# Side-chain replacements in a minibinder against YbaQ

The target is YbaQ, a putative bacterial HTH-type transcriptional regulator.

Target sequence: MTTIKWPHPGEVLLEDFLKPMAISQYRLAHEIGVVPRRINEIVKGQRAITADTALRLGIFFGTGAESWMNLQSDYELRQAKLKITKILSSIRTFDQIIA

Starting binder sequence: SSKQLKANLLAKLRLALRSAYALYYMNGGKQDAGLDKIFEDFKKELSEKSSNFTDEELKDILKRGKEMLEEFKELVEEYKKSQ

The two are predicted to dock like this:
Amino acid sequence: MTTIKWPHPGEVLLEDFLKPMAISQYRLAHEIGVVPRRINEIVKGQRAITADTALRLGIFFGTGAESWMNLQSDYELRQAKLKITKILSSIRTFDQIIA
Amino acid sequence: SSKQLKANLLAKLRLALRSAYALYYMNGGKQDAGLDKIFEDFKKELSEKSSNFTDEELKDILKRGKEMLEEFKELVEEYKKSQ
Repeated sequence: MTTIKWPHPGEVLLEDFLKPMAISQYRLAHEIGVVPRRINEIVKGQRAITADTALRLGIFFGTGAESWMNLQSDYELRQAKLKITKILSSIRTFDQIIA
Repeated sequence: SSKQLKANLLAKLRLALRSAYALYYMNGGKQDAGLDKIFEDFKKELSEKSSNFTDEELKDILKRGKEMLEEFKELVEEYKKSQ
């Protein structure tokens, strides 16, 4: 059936917060004190949600920062795994080395 | 507006659920079709009512979401112990 898609955190910001709450990217940027380009790049998946941004979003939306950071960290791990799978398969664990 | 406040509450619930899922997988959890189905069914319910929840419906959804988060938190802790 349906599997969970793991979107970039910017897609969550756009689709789950901005659109349903009728808040423009420009208005969000203004309210949290960042340039609009930062928000635009985040929602397009071109810029990571940094701790600085997560704190600002956490206050404005009342979510706290941690949830944004968890989404960003998970996304980065998934993307990195896809990119370096062959390298990762060649790394032995410490236990394997000393056995 | 009341509509925007309801949208924000639902958005926060969705984010909390997504964050709980992220923590599960980052702590070594495996993709699980059963958990995926539960999460997707709840998200579908939220989407179908996103702008038109009555106060009673909103209260019920928030309560159920909170219970789901607690169960998921327990699952994560049990998974960590099995390592």

All structures and outcomes here are computed predictions, not measurements.

## Round 1: A to H at position 22, F to I at position 39

Binder A22, in helix 1, rests against target D74; binder F39, in helix 2, has no stable partner on the target. The variant is predicted to bind more loosely than the starting design, which remains the current lead. The histidine hydrogen-bonds to target N70 and D74, and the isoleucine reaches target I4, but binder M26 loses target N70, S73 and D74. The new bonds may not repay that lost packing.

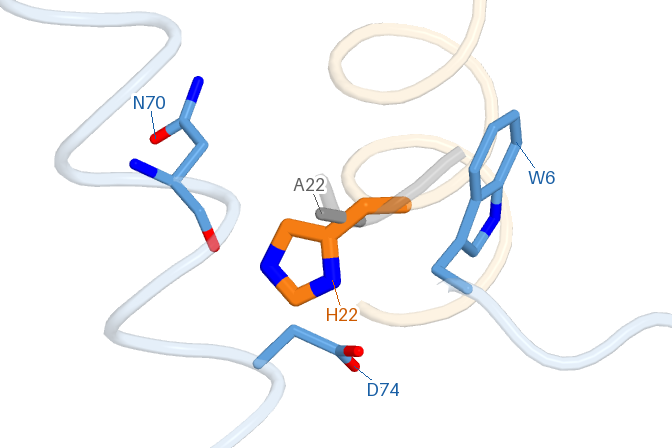
A to H at position 22 beside target W6, N70 and D74, with the old side chain gray, the new one orange and target residues blue. These views use one predicted model apiece and draw its polar contacts as dashes; some don't hold up in repeat predictions, and the text doesn't count them.

## Round 2: L to M at position 15, E to R at position 40

Binder L15, in helix 1, sits among target F17, T63, S67, W68 and L71; binder E40 touches target I4. Carrying both replacements, the binder is impaired in predicted binding relative to the current lead. Methionine keeps leucine's partners, but the arginine makes no lasting contact and binder S19 loses its hydrogen bond to target N70. Either loss could contribute.

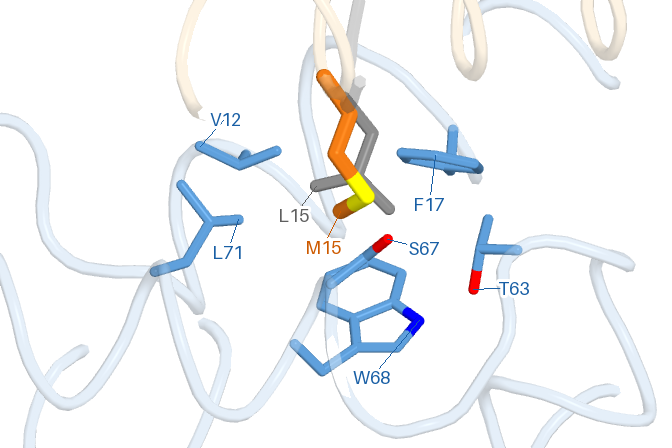
L to M at position 15 among target F17, T63, S67, W68 and L71.

## Round 3: N to Y at position 8, S to D at position 47

Binder N8, in helix 1, touches target M21 and hydrogen-bonds to the target F61 backbone; binder S47, in helix 2, lacks a stable target contact. Modelling the pair suggests better binding, and both enter the current lead. Tyrosine preserves asparagine's interactions and adds packing against target F61. Since the aspartate finds no partner, the ring is the likelier cause, although it is not tested alone.

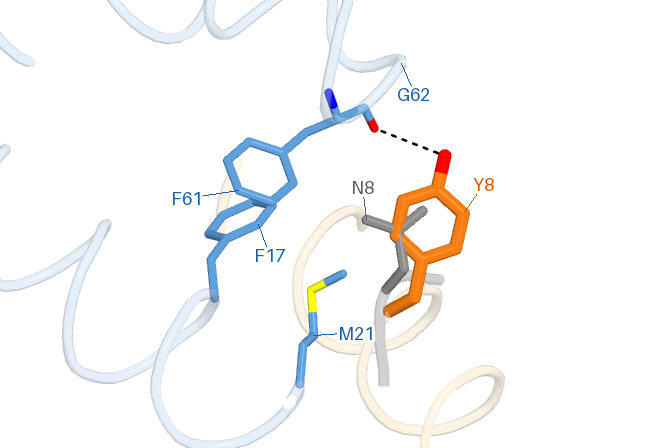
N to Y at position 8 beside target F17, M21, F61 and G62.

## Round 4: A to M at position 11, A to Y at position 22

These helix 1 alanines touch target F17 and D74, respectively. Introduced into the current lead, the replacements produce a large predicted loss in binding. The binder cannot be placed reliably, so crowding by the larger side chains is only a conjecture.

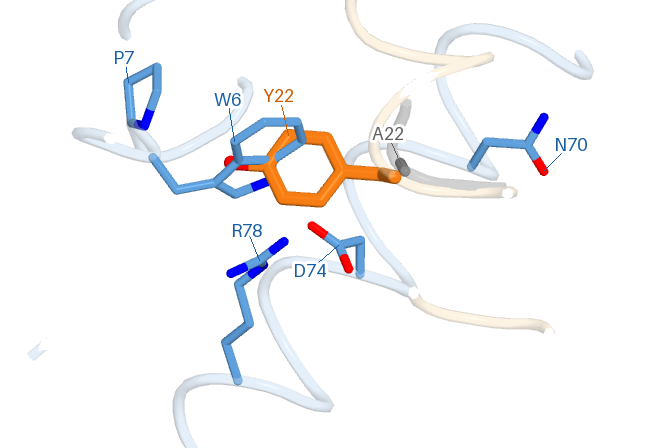
A to Y at position 22, laid onto the earlier design's pose near target W6, N70 and D74.

## Round 5: L to Q at position 15, A to Y at position 22

Binder L15 occupies the patch around target F17, W68 and L71, while binder A22 meets target D74. The variant is expected to bind far more loosely than the current lead. Glutamine hydrogen-bonds to target S67 but loses W68, tyrosine spreads onto target W6 and L71, and binder M26 loses some packing. A polar amide probably suits this largely hydrophobic patch poorly, though tyrosine may share the cost.

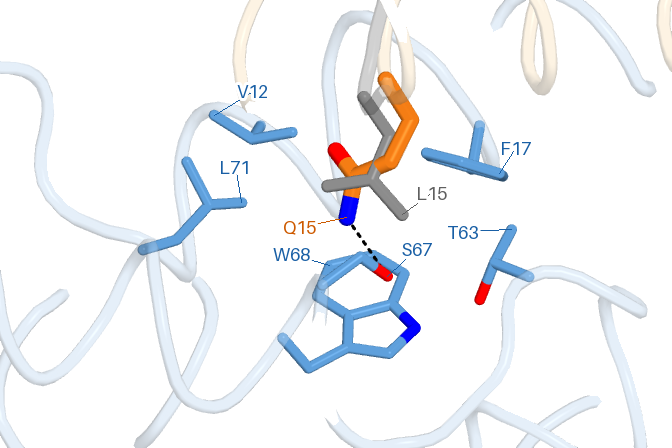
L to Q at position 15 among target F17, S67, W68 and L71.

## Round 6: A to K at position 11, Q to L at position 31

Binder A11 lies against target F17, and binder Q31, in a loop, grazes target T2, T3 and I4. With these replacements, computed binding is greatly impaired relative to the current lead. No dependable structure emerges to explain this, but a long, charged lysine plausibly fits badly where a methyl group meets an aromatic ring.

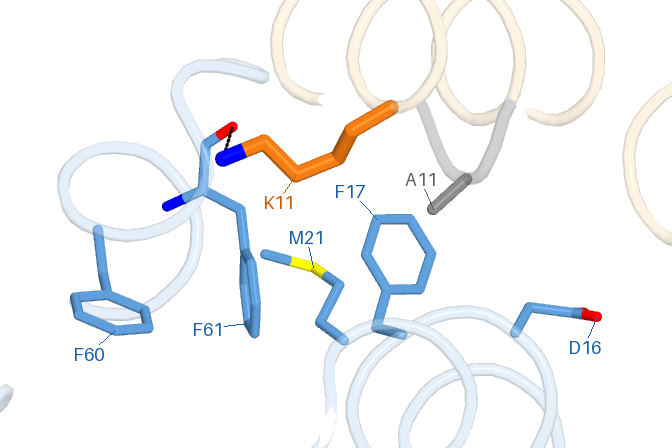
A to K at position 11 near target D16, F17, M21 and F61.

## Round 7: Q to N at position 4, D to E at position 36

Binder Q4, early in helix 1, hydrogen-bonds to the target M21 backbone; binder D36, in helix 2, touches target I4. Modelling suggests essentially unchanged binding, and neither replacement is kept. Both new side chains only brush the target, while binder Y25 gains target R78. The original contacts may be minor, or the gain may offset their loss.

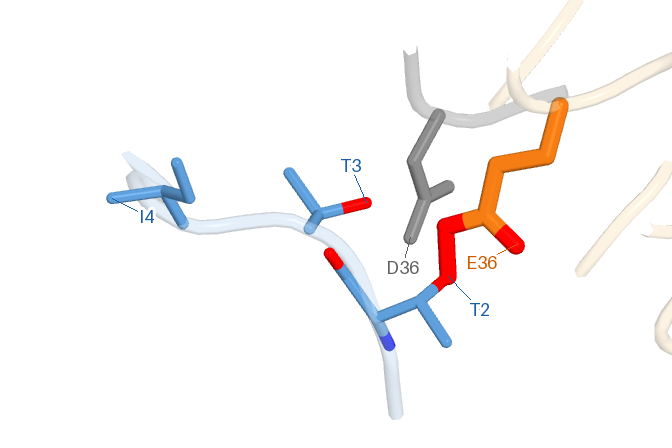
D to E at position 36 beside target T2, T3 and I4.

## Round 8: A to L at position 11, L to W at position 15

Binder A11 and L15, a helical turn apart, share target F17 as a partner. Placed in the current lead, the replacements cause a large loss in expected binding. The arrangement of the complex is uncertain, though enlarging both neighbours may overfill the hydrophobic patch.

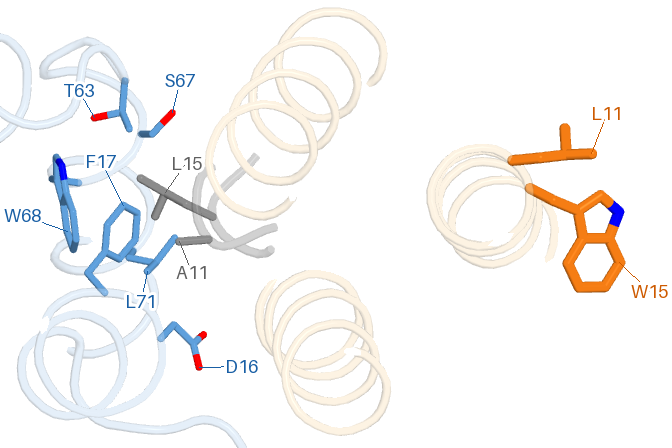
A to L at position 11 and L to W at position 15, laid onto the earlier design's pose near target F17, W68 and L71.

## Round 9: A to F at position 22, M to L at position 26

Binder A22 touches target D74; a turn further on, binder M26 lies along target N70, S73, D74 and L77. Binding is predicted to be looser than in the current lead. Phenylalanine contacts target N70 and D74, but leucine holds no stable contact. Its shorter, branched chain may lack methionine's reach, or the neighbouring ring may hold it away.

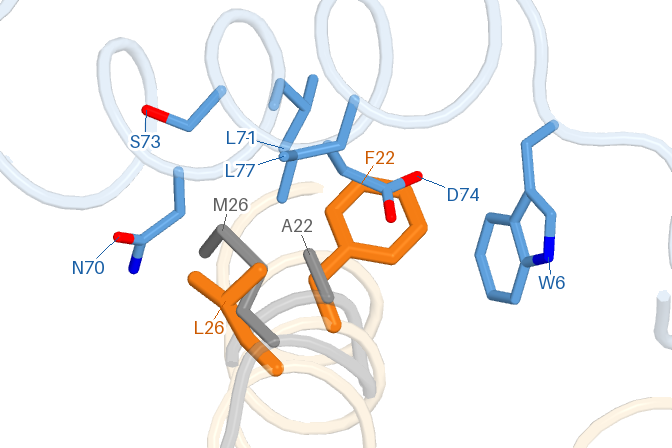
A to F at position 22 and M to L at position 26 beside target N70, S73, D74 and L77.

## Round 10: S to L at position 19, D to Y at position 36

Binder S19, in helix 1, touches target S67 and hydrogen-bonds to N70; binder D36 meets target I4. Carrying this pair, the binder is predicted to be much weaker than the current lead. Tyrosine retains target I4 and leucine contacts target S67, N70 and L71, but the hydrogen bond disappears and binder M26 loses target N70 and S73. A small polar side chain seems better suited to position 19.

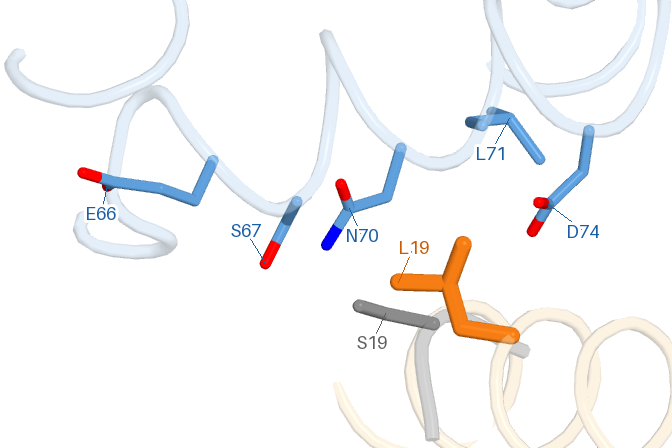
S to L at position 19 beside target S67, N70 and L71.

## Round 11: L to N at position 23, Q to E at position 31

Binder L23, in helix 1, contacts target N70, and the binder's loop residue Q31 skims target T2, T3 and I4. The calculation suggests better binding, and both replacements join the current lead. Asparagine only grazes target N70, glutamate has no regular partner, and binder R18 loses target V12 and its salt bridge to D16. These contacts do not explain the gain.

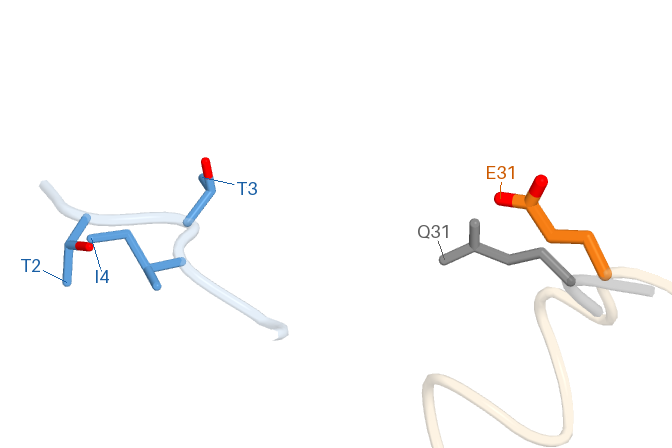
Q to E at position 31 near target T2, T3 and I4.

## Round 12: Y to L at position 21, A to N at position 22

In helix 1, binder Y21 rests on target W6 and binder A22 on target D74. Introduced together, the replacements produce a large predicted loss against the current lead. Leucine loses the tryptophan; asparagine keeps target D74, but binder M26 loses target N70, S73 and D74. Lost aromatic packing and added bulk at position 22 may both matter.

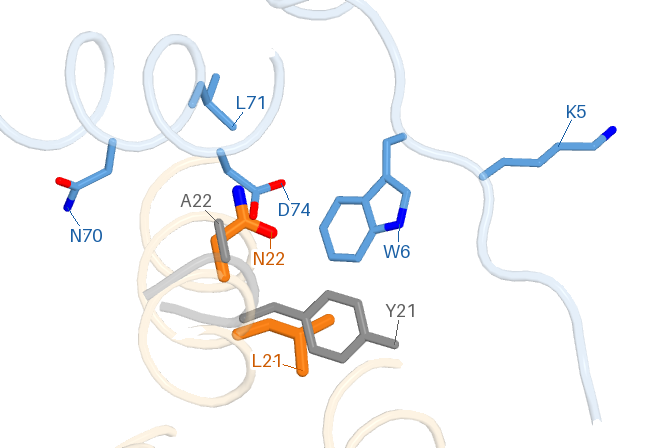
Y to L at position 21 and A to N at position 22 near target W6, N70 and D74.

## Round 13: S to T at position 19, D to Q at position 36

Binder S19 engages target S67 and N70, whereas binder D36 now has no consistent target contact. The variant is expected to bind far less tightly than the current lead. Glutamine gains target I4 and a hydrogen bond to the T2 backbone. Threonine still touches target N70 but loses the hydrogen bond and the S67 contact, and binder M26 again sheds packing. Even one extra methyl group may misalign the hydroxyl.

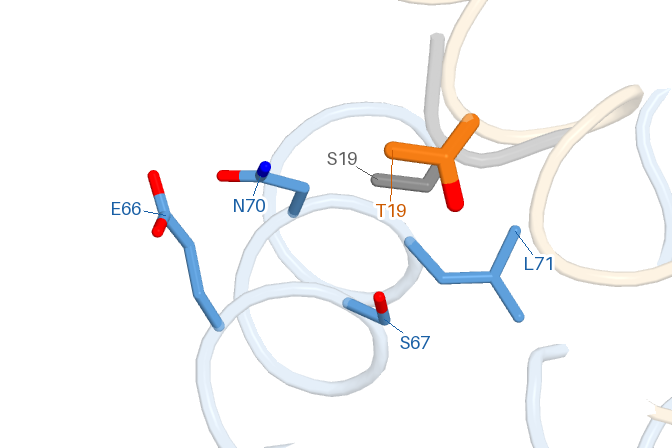
S to T at position 19 beside target E66, S67, N70 and L71.

## Round 14: R to A at position 18, M to V at position 26

Binder R18, in helix 1, lies against target P7 and L71; binder M26 spans target N70, S73, D74 and L77. With both shortened, modelled binding is severely impaired relative to the current lead. The binder shifts, alanine touches target W6, and valine keeps only target D74 and L77. The longer side chains probably help hold the helix in register.

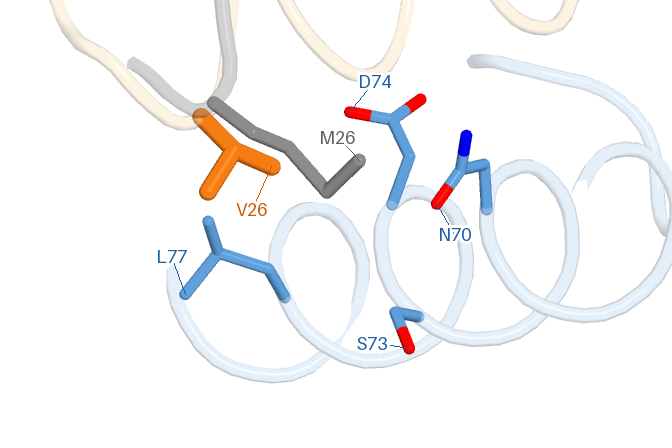
M to V at position 26 beside target N70, S73, D74 and L77.

## Round 15: A to V at position 11, R to N at position 14

Binder A11 and R14, in helix 1, touch target F17 and D16, respectively. Modelling suggests much poorer binding than in the current lead. Valine contacts target D16, F17 and P20, and asparagine hydrogen-bonds to target D16, but binder Q4 loses its hydrogen bond and other contacts rearrange. Valine's branching may unsettle the helix, although its effect cannot be separated from the loss of arginine's charge.

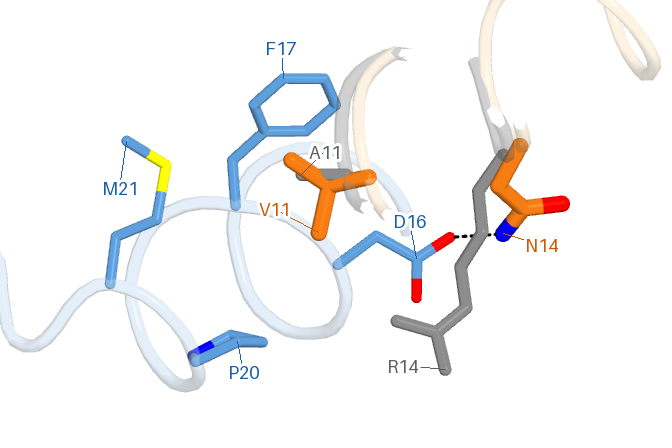
A to V at position 11 and R to N at position 14 near target D16, F17 and P20.

## Round 16: Q to I at position 4

Binder Q4 hydrogen-bonds to the backbone of target M21. Introduced into the current lead, isoleucine produces a predicted gain in binding and is kept. It packs against target M21, while binder R14 regains its salt bridge to target D16 and binder A22 and Y25 gain target N70 and R78, respectively. Nonpolar packing on methionine appears more useful than the hydrogen bond, whose loss is also tolerated in round 7.

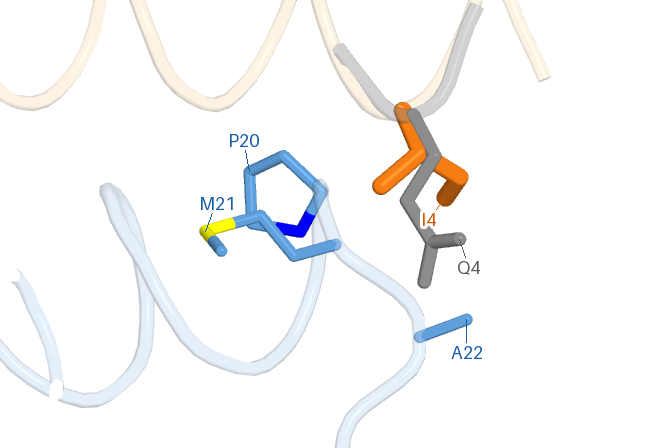
Q to I at position 4 beside target P20, M21 and A22.

## Round 17: A to Y at position 22, Y to S at position 25

Binder A22 now touches target N70 and D74, and binder Y25, a turn along, meets target R78. Predicted binding is looser than in the current lead. The new tyrosine contacts target W6, L71 and D74 but not N70, while serine loses target R78. That loss may contribute, and a larger residue at position 22 again brings no evident benefit.

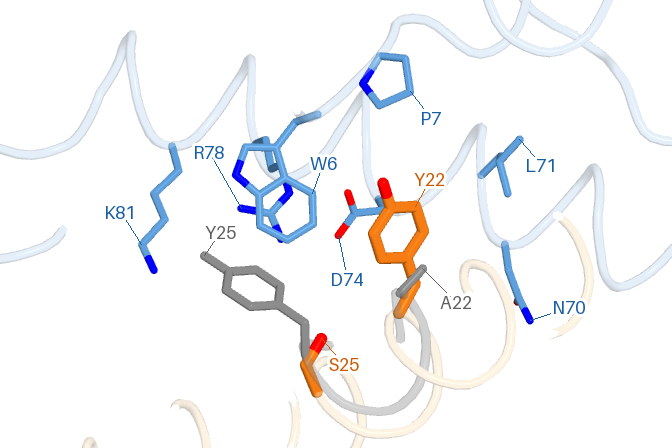
A to Y at position 22 and Y to S at position 25 near target W6, L71, D74 and R78.

## Round 18: L to V at position 15, S to N at position 19

Binder L15 fills the patch around target W68, and binder S19 hydrogen-bonds to target N70. Carrying both replacements, the binder falls far below the current lead in computed binding. It shifts on the target: valine retains only target F17 and L71, and asparagine bonds to the target S67 backbone instead. Valine probably underfills the patch, while asparagine may be too long to reproduce serine's geometry.

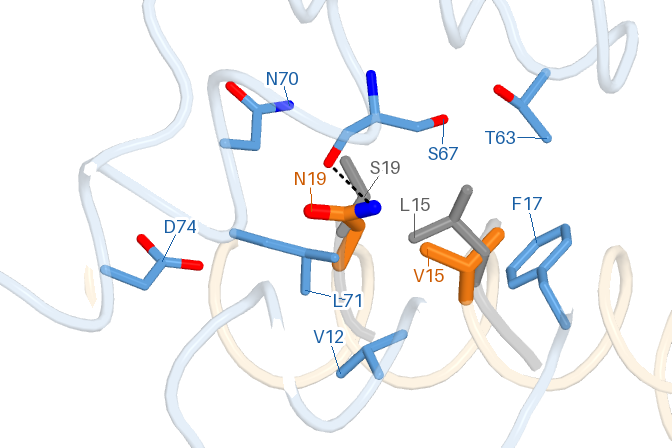
L to V at position 15 and S to N at position 19 near target F17, S67, N70 and L71.

## Round 19: Y to L at position 8, R to K at position 18

Binder Y8 engages target M21 and F61; binder R18 touches target V12 and L71 and forms a salt bridge with D16. The calculation suggests poorer binding, so the current lead stands. Leucine loses both the packing and the hydrogen bond to target F61, while lysine keeps the salt bridge but loses target V12. Hydrophobicity and charge alone may not substitute for the original shapes.

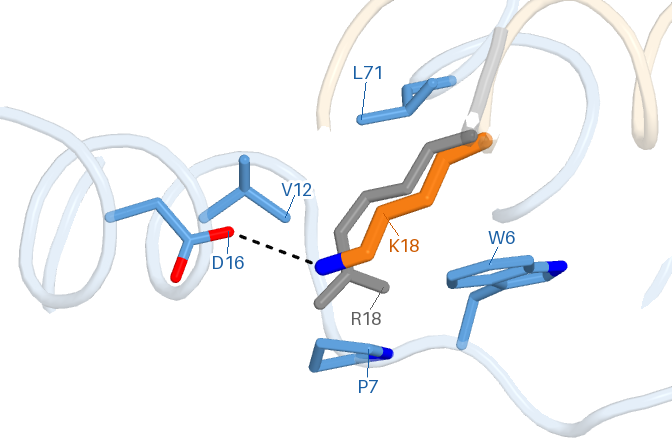
R to K at position 18 near target V12, D16 and L71.

## The final design and what the predictions favor

The best design comes from round 16 and is predicted to bind far better than the start. It carries Q to I at position 4, N to Y at position 8, L to N at position 23, Q to E at position 31 and S to D at position 47.

Final binder sequence: SSKILKAYLLAKLRLALRSAYANYYMNGGKEDAGLDKIFEDFKKELDEKSSNFTDEELKDILKRGKEMLEEFKELVEEYKKSQ

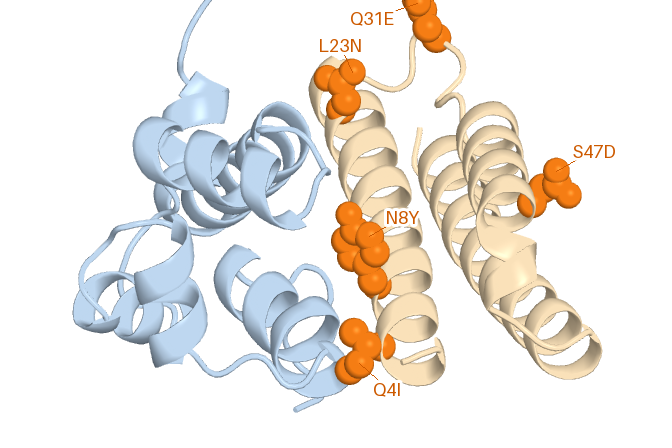
The final complex, with the target pale blue, the binder pale orange and side chains that differ from the start as orange spheres.

The predictions favor an interface carried by binder helix 1. Its hydrophobic section prefers isoleucine at position 4 against target M21, tyrosine at position 8 against target M21 and F61, and leucine at position 15 among target F17, W68 and L71. Arginines at positions 14 and 18 complement target D16, tyrosines at positions 21 and 25 meet target W6 and R78, and methionine at position 26 reaches along the target helix from N70 to L77.

Between these larger residues, the predictions favor small ones: alanine at positions 11 and 22, and serine at position 19, bonded to target N70. They argue against enlarging these three, even where new contacts form, and against replacing binder L15 or shortening binder R18 and M26. Only the preference at position 4 rests on a single replacement; the others are inferred from paired replacements and modelled contacts.